Researcher: The target is an ArsR/SmtB family metalloregulator transcription factor from Paracoccaceae.

Target sequence: MTANVPSSAPQGAFDPSGQGEALGRAVALLRALGHEGRLEILCNLIGGERNVSDLTQAVGTSQPAVSQQLMRLRAEGLVKSRRQGKMILYSIAQSEVVQIVSALRDAYCPTENGAC

Starting minibinder: SRKEKKKKSLKKAIKIAEKAKKLAKRVLRANGVDEDDDDDDDDDDDDNGGFNPKELKTLAKDIKHTEKWIKLFKKRLKEIEEEEEEEG

In silico complex, binder last:
Amino acid sequence: MTANVPSSAPQGAFDPSGQGEALGRAVALLRALGHEGRLEILCNLIGGERNVSDLTQAVGTSQPAVSQQLMRLRAEGLVKSRRQGKMILYSIAQSEVVQIVSALRDAYCPTENGAC
Amino acid sequence: SRKEKKKKSLKKAIKIAEKAKKLAKRVLRANGVDEDDDDDDDDDDDDNGGFNPKELKTLAKDIKHTEKWIKLFKKRLKEIEEEEEEEG
């Protein structure tokens, strides 16, 4: 009987689309924090929604590399996408992710603009 | 004030990181991995359907990286608090 299992994670803090996915999101978050390329993309999403072309210009790598990392971040629930006309706009899926990525950027780059 | 906003953000980031770390440790323990034990479970990865030992090692490594981030956040928080004391 598993009726007492629901206390394992605060599901509303990460993503309302999954009931037990908070645990998987925590793992994904820690993994992204150790991956420089994914962190760089997340840092560039702090300011709002961006499409793949804008992120590619900001990150300075190839568009296939950026697209691959975006797909992984979306699959892990750290990034979400929506369609606006013919563009796909990516954004950070949860405010908690924005807060931790902003804190990381502040710790590495004391300027608030993310110049590094 | 801007320093108050920065402090609130850092405190929330620490709480988020510590919570995520606790959840990740729960995954390790559920799979028989002890993060304090250096038992070598690096063997052939011909496992075909269960938990992948490499994935569990990566998770343990990510936990250690997150501990570094938590220390960094706490250090930055102290720096801001010291700036406030100098301002009055």

Modeller: All structures and binding effects here are computed predictions, not measurements.

Researcher: The first candidate changes binder Asn52 to Ser and Leu72 to Ala. Asn52, in a loop, has no steady target contact, while Leu72, in helix 2, rests against target Tyr108. Is this a gain-of-binding variant?

Modeller: No, predicted binding is about the same, so the starting design remains the baseline. Neither new residue holds a contact, which suggests that the leucine's packing is dispensable.

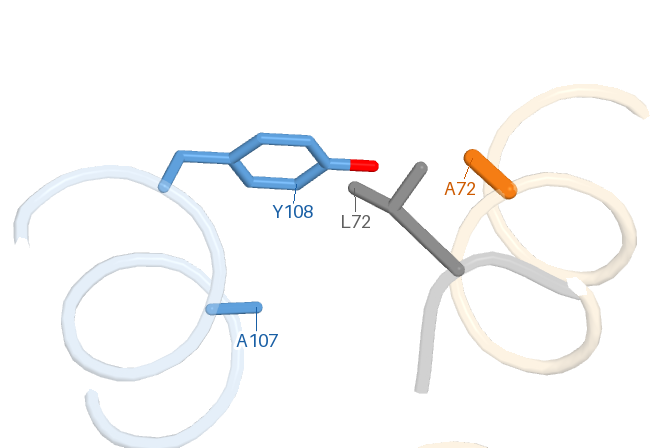
Binder Leu72 to Ala, with the old side chain gray, the new one orange, and target Ala107 and Tyr108 blue. In every panel, a dashed line is a polar contact in that particular model; the discussion ignores those that don't recur across predictions.

Researcher: Binder Leu23, in helix 1, lies against target Ala26, and binder Ile63, in helix 2, grazes target Leu30. Should Leu23 to Asn with Ile63 to Pro go into affinity maturation?

Modeller: No, the pair is predicted to undermine binding severely. No reliable bound arrangement emerges. Proline may disrupt helix 2, and asparagine removes nonpolar surface, but their effects cannot be separated.

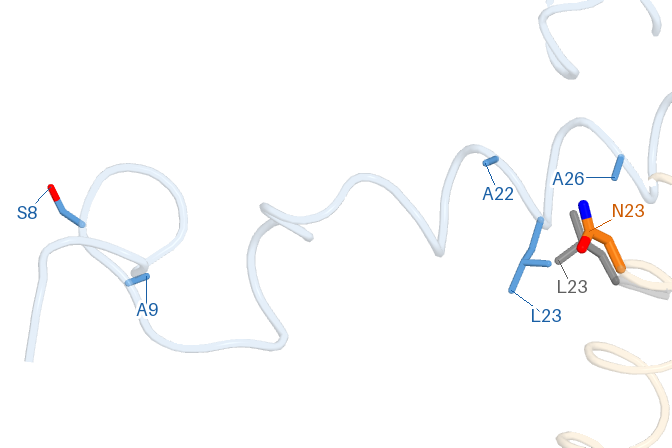
Binder Leu23 to Asn, near target Ala22, Leu23 and Ala26.

Researcher: Binder Leu59, in helix 2, meets target Val27. Would Leu59 to Phe be worth keeping?

Modeller: No, predicted binding declines. The binder cannot be placed with confidence; perhaps a rigid aromatic ring fits against that valine less well than leucine does.

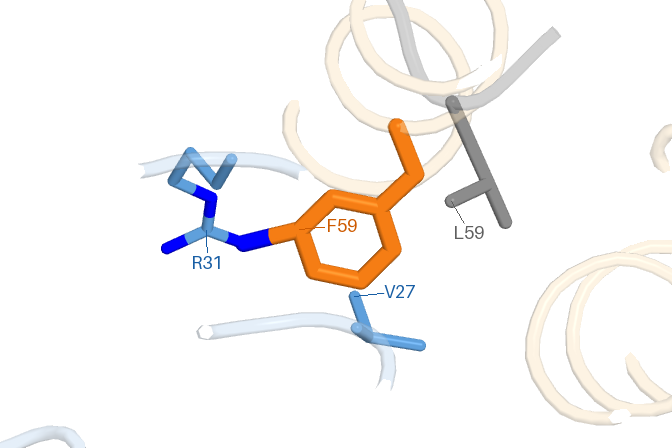
Binder Leu59 to Phe, near target Val27 and Arg31.

Researcher: In binder helix 1, Ala20 touches target Ala26 and Leu30, while Arg26 has no lasting contact. With Ala20 to Met and Arg26 to Glu, is binding tightened or loosened?

Modeller: Loosened, by the look of the prediction. There is no dependable pose to inspect, so crowding by methionine and the charge reversal both remain possible causes.

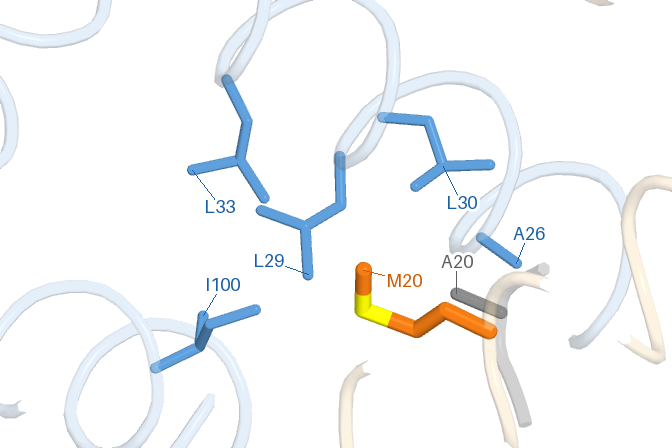
Binder Ala20 to Met, among target Ala26, Leu29, Leu30, Leu33 and Ile100.

Researcher: Binder Lys12, in helix 1, leans on target Gln99, and binder Leu72 on target Tyr108. How would you classify binding with Lys12 to Leu and Leu72 to Lys?

Modeller: Decreased, as modelled, and the binder's placement is uncertain. Since alanine is tolerated at 72, lost leucine packing seems an insufficient explanation. The new charge there, or the replacement at 12, may be responsible.

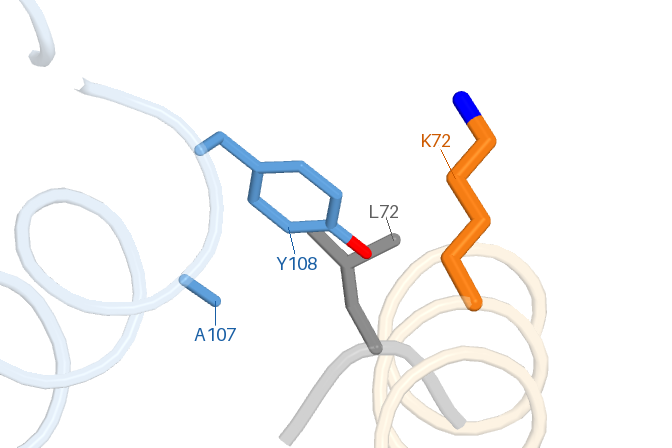
Binder Leu72 to Lys, beside target Ala107 and Tyr108.

Researcher: Binder Leu10, in helix 1, only brushes target Ala103. Does Leu10 to Tyr count as a gain-of-binding variant?

Modeller: Yes, the predicted gain is large, and it becomes the baseline. Tyr10 covers target Ala103 and Ala107, whose small side chains probably leave room for a broad ring. The binder also shifts: its Arg76 gains a hydrogen bond to the target's Ala107 backbone, its Lys12 leaves target Gln99, and its Trp69 loses a hydrogen bond to the target's Leu33 backbone.

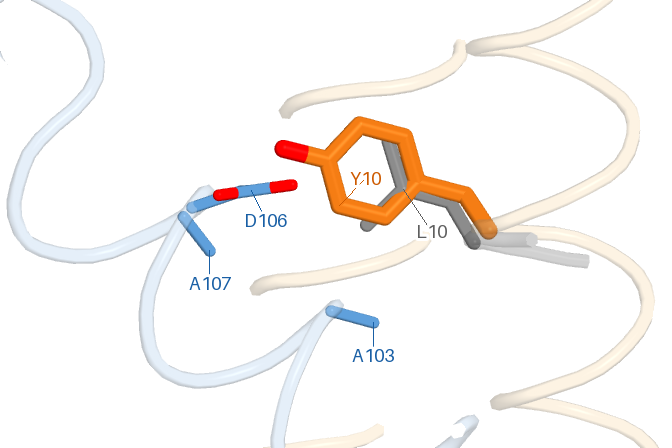
Binder Leu10 to Tyr, near target Ala103, Asp106 and Ala107.

Researcher: Binder Ala20 still meets target Ala26 and Leu30, and binder Arg26 now skims target Gln19. Should Ala20 to Tyr with Arg26 to Ile go into affinity maturation?

Modeller: Yes, the pair is predicted to boost binding, and both join Tyr10 in the baseline. Tyr20 contacts target Ala26, Leu29 and Glu96, hydrogen bonding to the glutamate, while Ile26 meets target Leu23. Binder Lys19 gains a salt bridge to target Glu96, though binder Ala13 and Phe73 lose target Ile100. Wider nonpolar coverage plausibly helps, but neither replacement can take the credit alone.

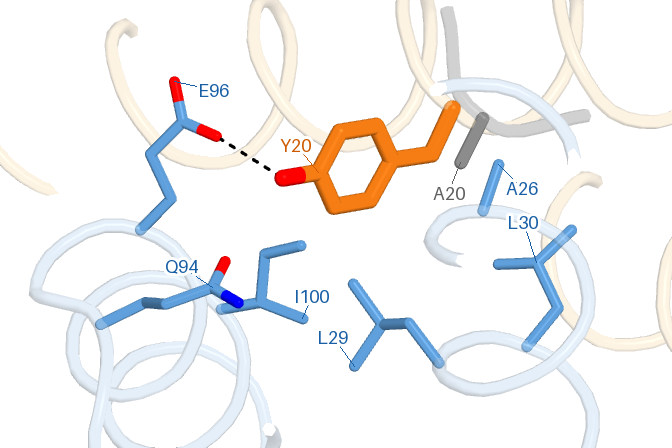
Binder Ala20 to Tyr, among target Ala26, Leu29, Leu30 and Glu96.

Researcher: Binder Ala24, in helix 1, lightly touches target Ala26 and Leu30, and binder Ile63 just reaches that leucine. Would Ala24 to Ile with Ile63 to Leu be worth keeping?

Modeller: No, computed binding declines sharply. Ile24 presses on target Leu30, Leu63 has no steady contact, and the binder moves. Its Leu23, Ile26 and Val27 lose their packing against target Ala26, Leu23 and Val27, respectively. Extra bulk at 24 may wedge this patch apart, or leucine at 63 may alter how the binder's helices fit together.

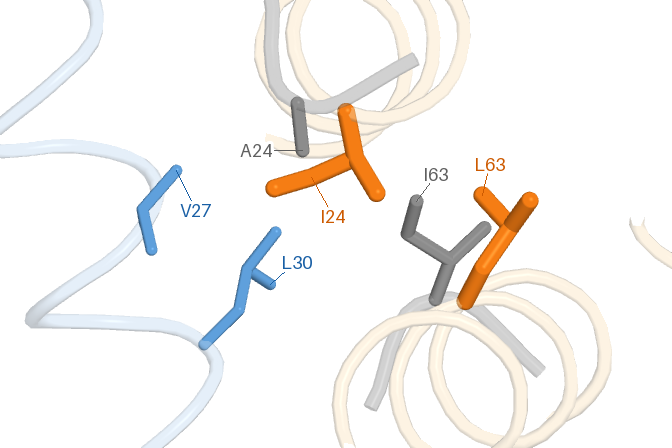
Binder Ala24 to Ile and Ile63 to Leu, near target Val27 and Leu30.

Researcher: In binder helix 2, Glu55 grazes target Arg31, as Ile63 does target Leu30. Do Glu55 to Gln and Ile63 to Asn tighten or loosen binding?

Modeller: They loosen it greatly in the prediction, leaving no trustworthy pose. Such faint original contacts hardly explain that. Ile63 may support the binder's own fold, a role ill suited to polar asparagine, though losing the charge at 55 could contribute.

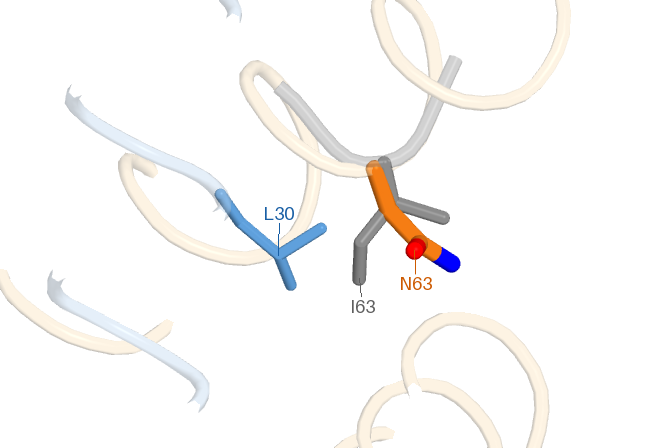
Binder Ile63 to Asn, beside target Leu30.

Researcher: Binder Lys19, in helix 1, forms a salt bridge with target Glu96, and binder Leu72 now touches target Ala107 and Tyr108. Classify binding with Lys19 to Phe and Leu72 to Lys.

Modeller: Greatly decreased, by prediction. Lys72 keeps both contacts, but Phe19 holds none. Binder Tyr20 and Arg76 also lose their hydrogen bonds to target Glu96 and Ala107. The combined loss of polar links may matter, as may a charge beside a largely nonpolar patch.

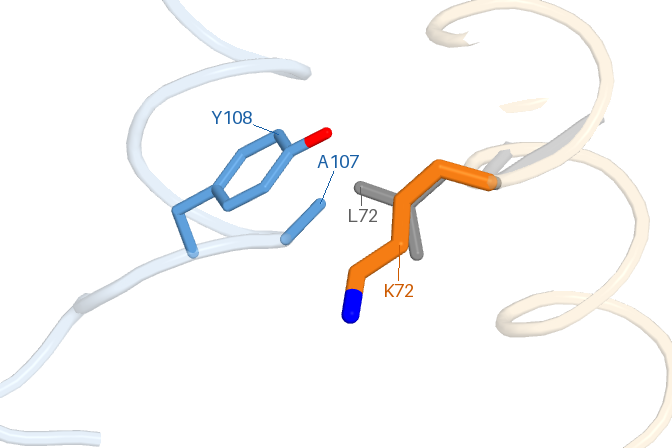
Binder Leu72 to Lys, with target Ala107 and Tyr108.

Researcher: Binder Asp47, in the loop, has no stable contact, while binder Leu72 meets target Ala107 and Tyr108. Is Asp47 to Glu with Leu72 to Met a gain-of-binding variant?

Modeller: No, the predicted effect is neutral, and the baseline stands. Glu47 finds no steady partner, and Met72 retains only target Tyr108. Both replacements preserve the original chemical character, which probably explains the tolerance.

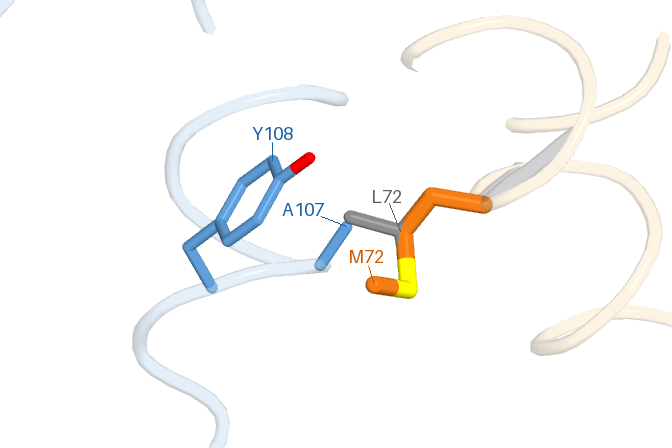
Binder Leu72 to Met, near target Ala107 and Tyr108.

Researcher: Binder Pro53, in helix 2, makes no consistent target contact. Should Pro53 to Met go into affinity maturation?

Modeller: It is optional; modelled binding seems unaffected, and it is not carried forward. Met53 also lacks a steady contact, probably lying too far away to help. Binder Thr66 loses its packing against target Leu30 at no evident cost.

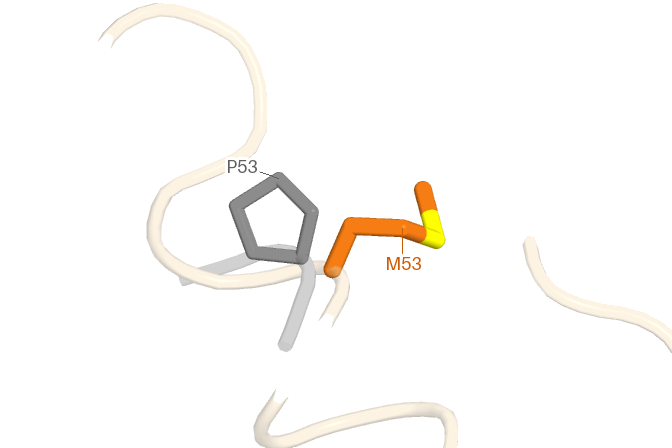
Binder Pro53 to Met, with no target residue close enough to draw.

Researcher: In the baseline, binder Tyr10 covers target Ala103 and Ala107 and hydrogen bonds to the latter's backbone. Binder Ile63 brushes target Leu30. Would Tyr10 to His with Ile63 to Thr be worth keeping?

Modeller: No, predicted binding falls steeply, with no reliable placement. Histidine offers a smaller, more polar ring, and threonine may weaken the binder's core. Either could account for the loss.

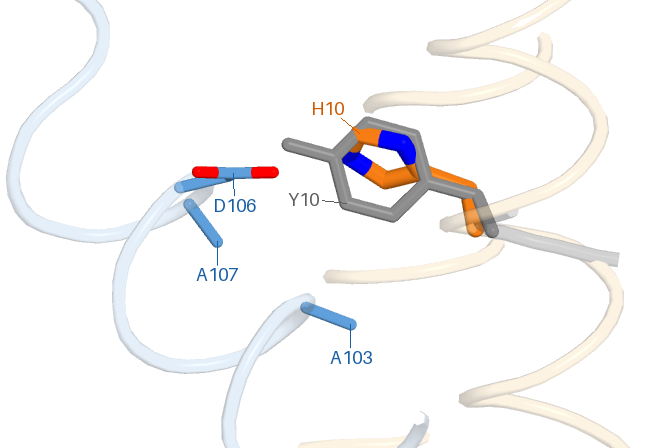
Binder Tyr10 to His, laid onto the earlier design's pose, near target Ala103, Asp106 and Ala107.

Researcher: Binder Arg76, in helix 2, rests on target Ala107 and hydrogen bonds to its backbone. With Arg76 to Asn, plus binder Ile63 to Ala beside target Leu30, is binding tightened or loosened?

Modeller: Much loosened, as computed, and the new contacts are uncertain. Asparagine may be too short to reach that backbone. However, every candidate replacing Ile63 fares far worse, which points toward that position, although it is never changed alone.

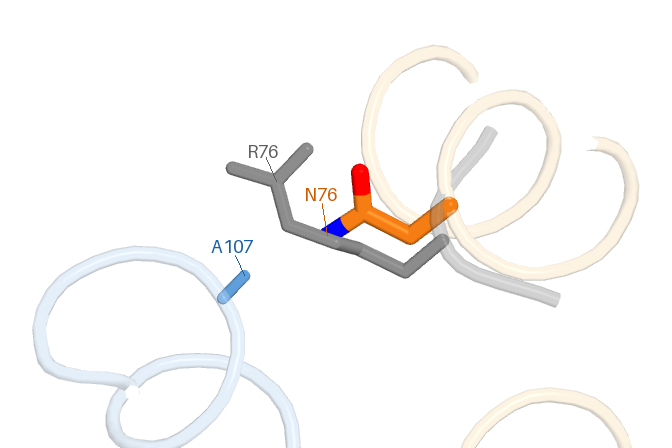
Binder Arg76 to Asn, beside target Ala107.

Researcher: Binder Lys19 pairs with target Glu96, and binder Leu23 sits against target Ala22, Leu23 and Ala26. Classify binding with Lys19 to His and Leu23 to Asp.

Modeller: Essentially unchanged in the prediction, so the baseline stays. His19 has no lasting contact, and Asp23 keeps only target Leu23. The salt bridge thus seems dispensable, and its loss alone is unlikely to explain the result with Phe19 and Lys72. Tolerance of aspartate also casts suspicion on the proline in the earlier Asn23 and Pro63 pair.

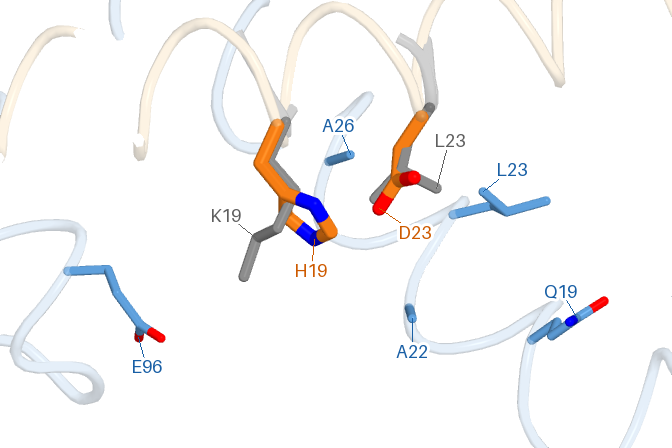
Binder Leu23 to Asp and Lys19 to His, near target Ala22, Leu23, Ala26 and Glu96.

Researcher: Binder Tyr20 contacts target Ala26, Leu29 and Glu96, with a hydrogen bond to the last. Binder Ala30, also in helix 1, has no steady partner. Is Tyr20 to Asn with Ala30 to Met a gain-of-binding variant?

Modeller: No, predicted binding is about level, and neither is adopted. Asn20 keeps target Ala26 and Leu29 but loses Glu96, Met30 grazes target Leu23, and binder Phe73 regains target Ile100. Either the tyrosine's hydrogen bond adds little, or these contacts compensate.

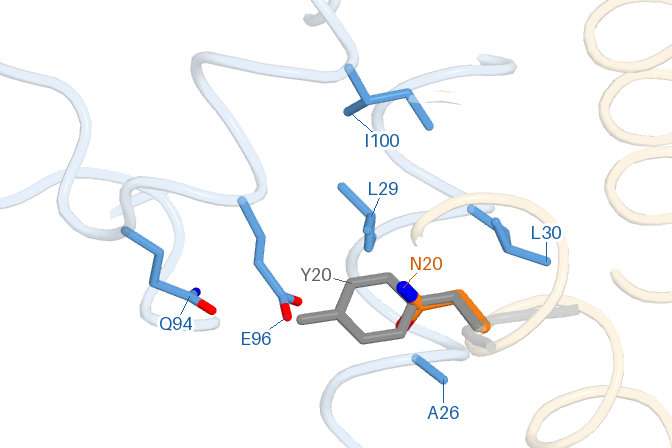
Binder Tyr20 to Asn, among target Ala26, Leu29, Glu96 and Ile100.

Researcher: Binder Arg76 has both packing and a backbone hydrogen bond with target Ala107. Should Arg76 to Tyr go into affinity maturation?

Modeller: No, it is expected to undermine binding. Tyr76 preserves both interactions, but binder Tyr10 loses its packing against target Ala107. The two rings may compete for the same small surface.

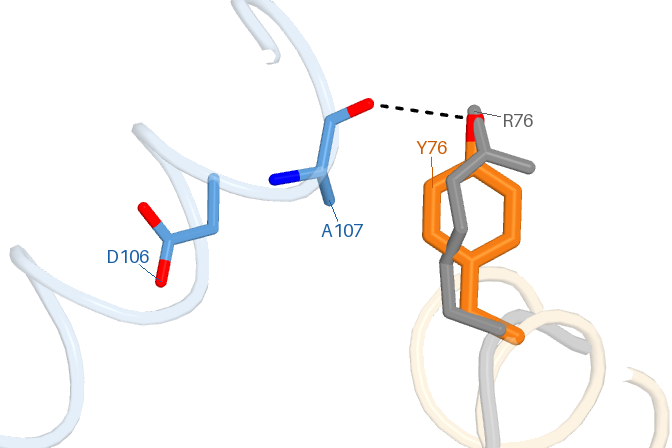
Binder Arg76 to Tyr, near target Asp106 and Ala107.

Researcher: Binder Ile16, in helix 1, nestles against target Glu96, Gln99 and Ile100. Would Ile16 to Arg be worth keeping?

Modeller: No, modelled binding declines. Arg16 still meets target Glu96 and Ile100 and hydrogen bonds to Gln99, while binder Tyr20 gains target Ile100. These contacts do not explain the decline; partly burying a charge may cost more than the hydrogen bond returns.

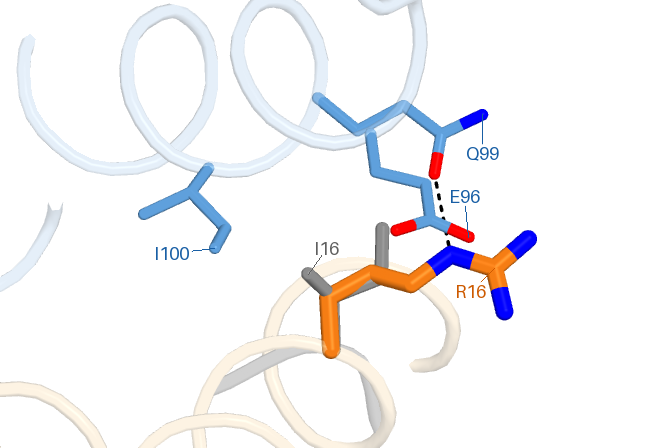
Binder Ile16 to Arg, beside target Glu96, Gln99 and Ile100.

Researcher: Which design is best overall?

Modeller: The baseline carrying Leu10 to Tyr, Ala20 to Tyr and Arg26 to Ile. Its predicted binding is far better than the starting design's, and its interface is modelled with confidence.

Final sequence: SRKEKKKKSYKKAIKIAEKYKKLAKIVLRANGVDEDDDDDDDDDDDDNGGFNPKELKTLAKDIKHTEKWIKLFKKRLKEIEEEEEEEG

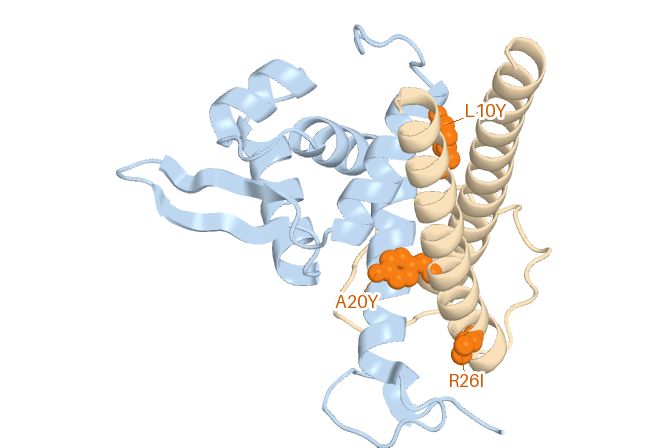
The whole final complex, with the target pale blue, the binder pale orange, and side chains that differ from the start as orange spheres.

Researcher: What does this target want from a binder?

Modeller: The predictions favor broad, mostly nonpolar coverage of two helical stretches. On the stretch from target Glu96 to Tyr108, the clearest gain comes from binder Tyr10 over target Ala103 and Ala107. Nearby, binder position 76 does better with arginine than tyrosine, and 16 with isoleucine than arginine. Binder Trp69 and Phe73 pack around target Leu104, though neither is tested by replacement.

On the stretch from target Ala22 to Leu33, the predictions favor binder Tyr20 and Ile26 as a pair, and leucine over phenylalanine at binder position 59. Binder positions 19, 20, 23 and 72 tolerate some replacements despite losing contacts.

They also favor keeping binder Ile63, however slight its target contact, and avoiding bulk at binder position 24 or lysine at 72, although these cautions all rest on paired replacements.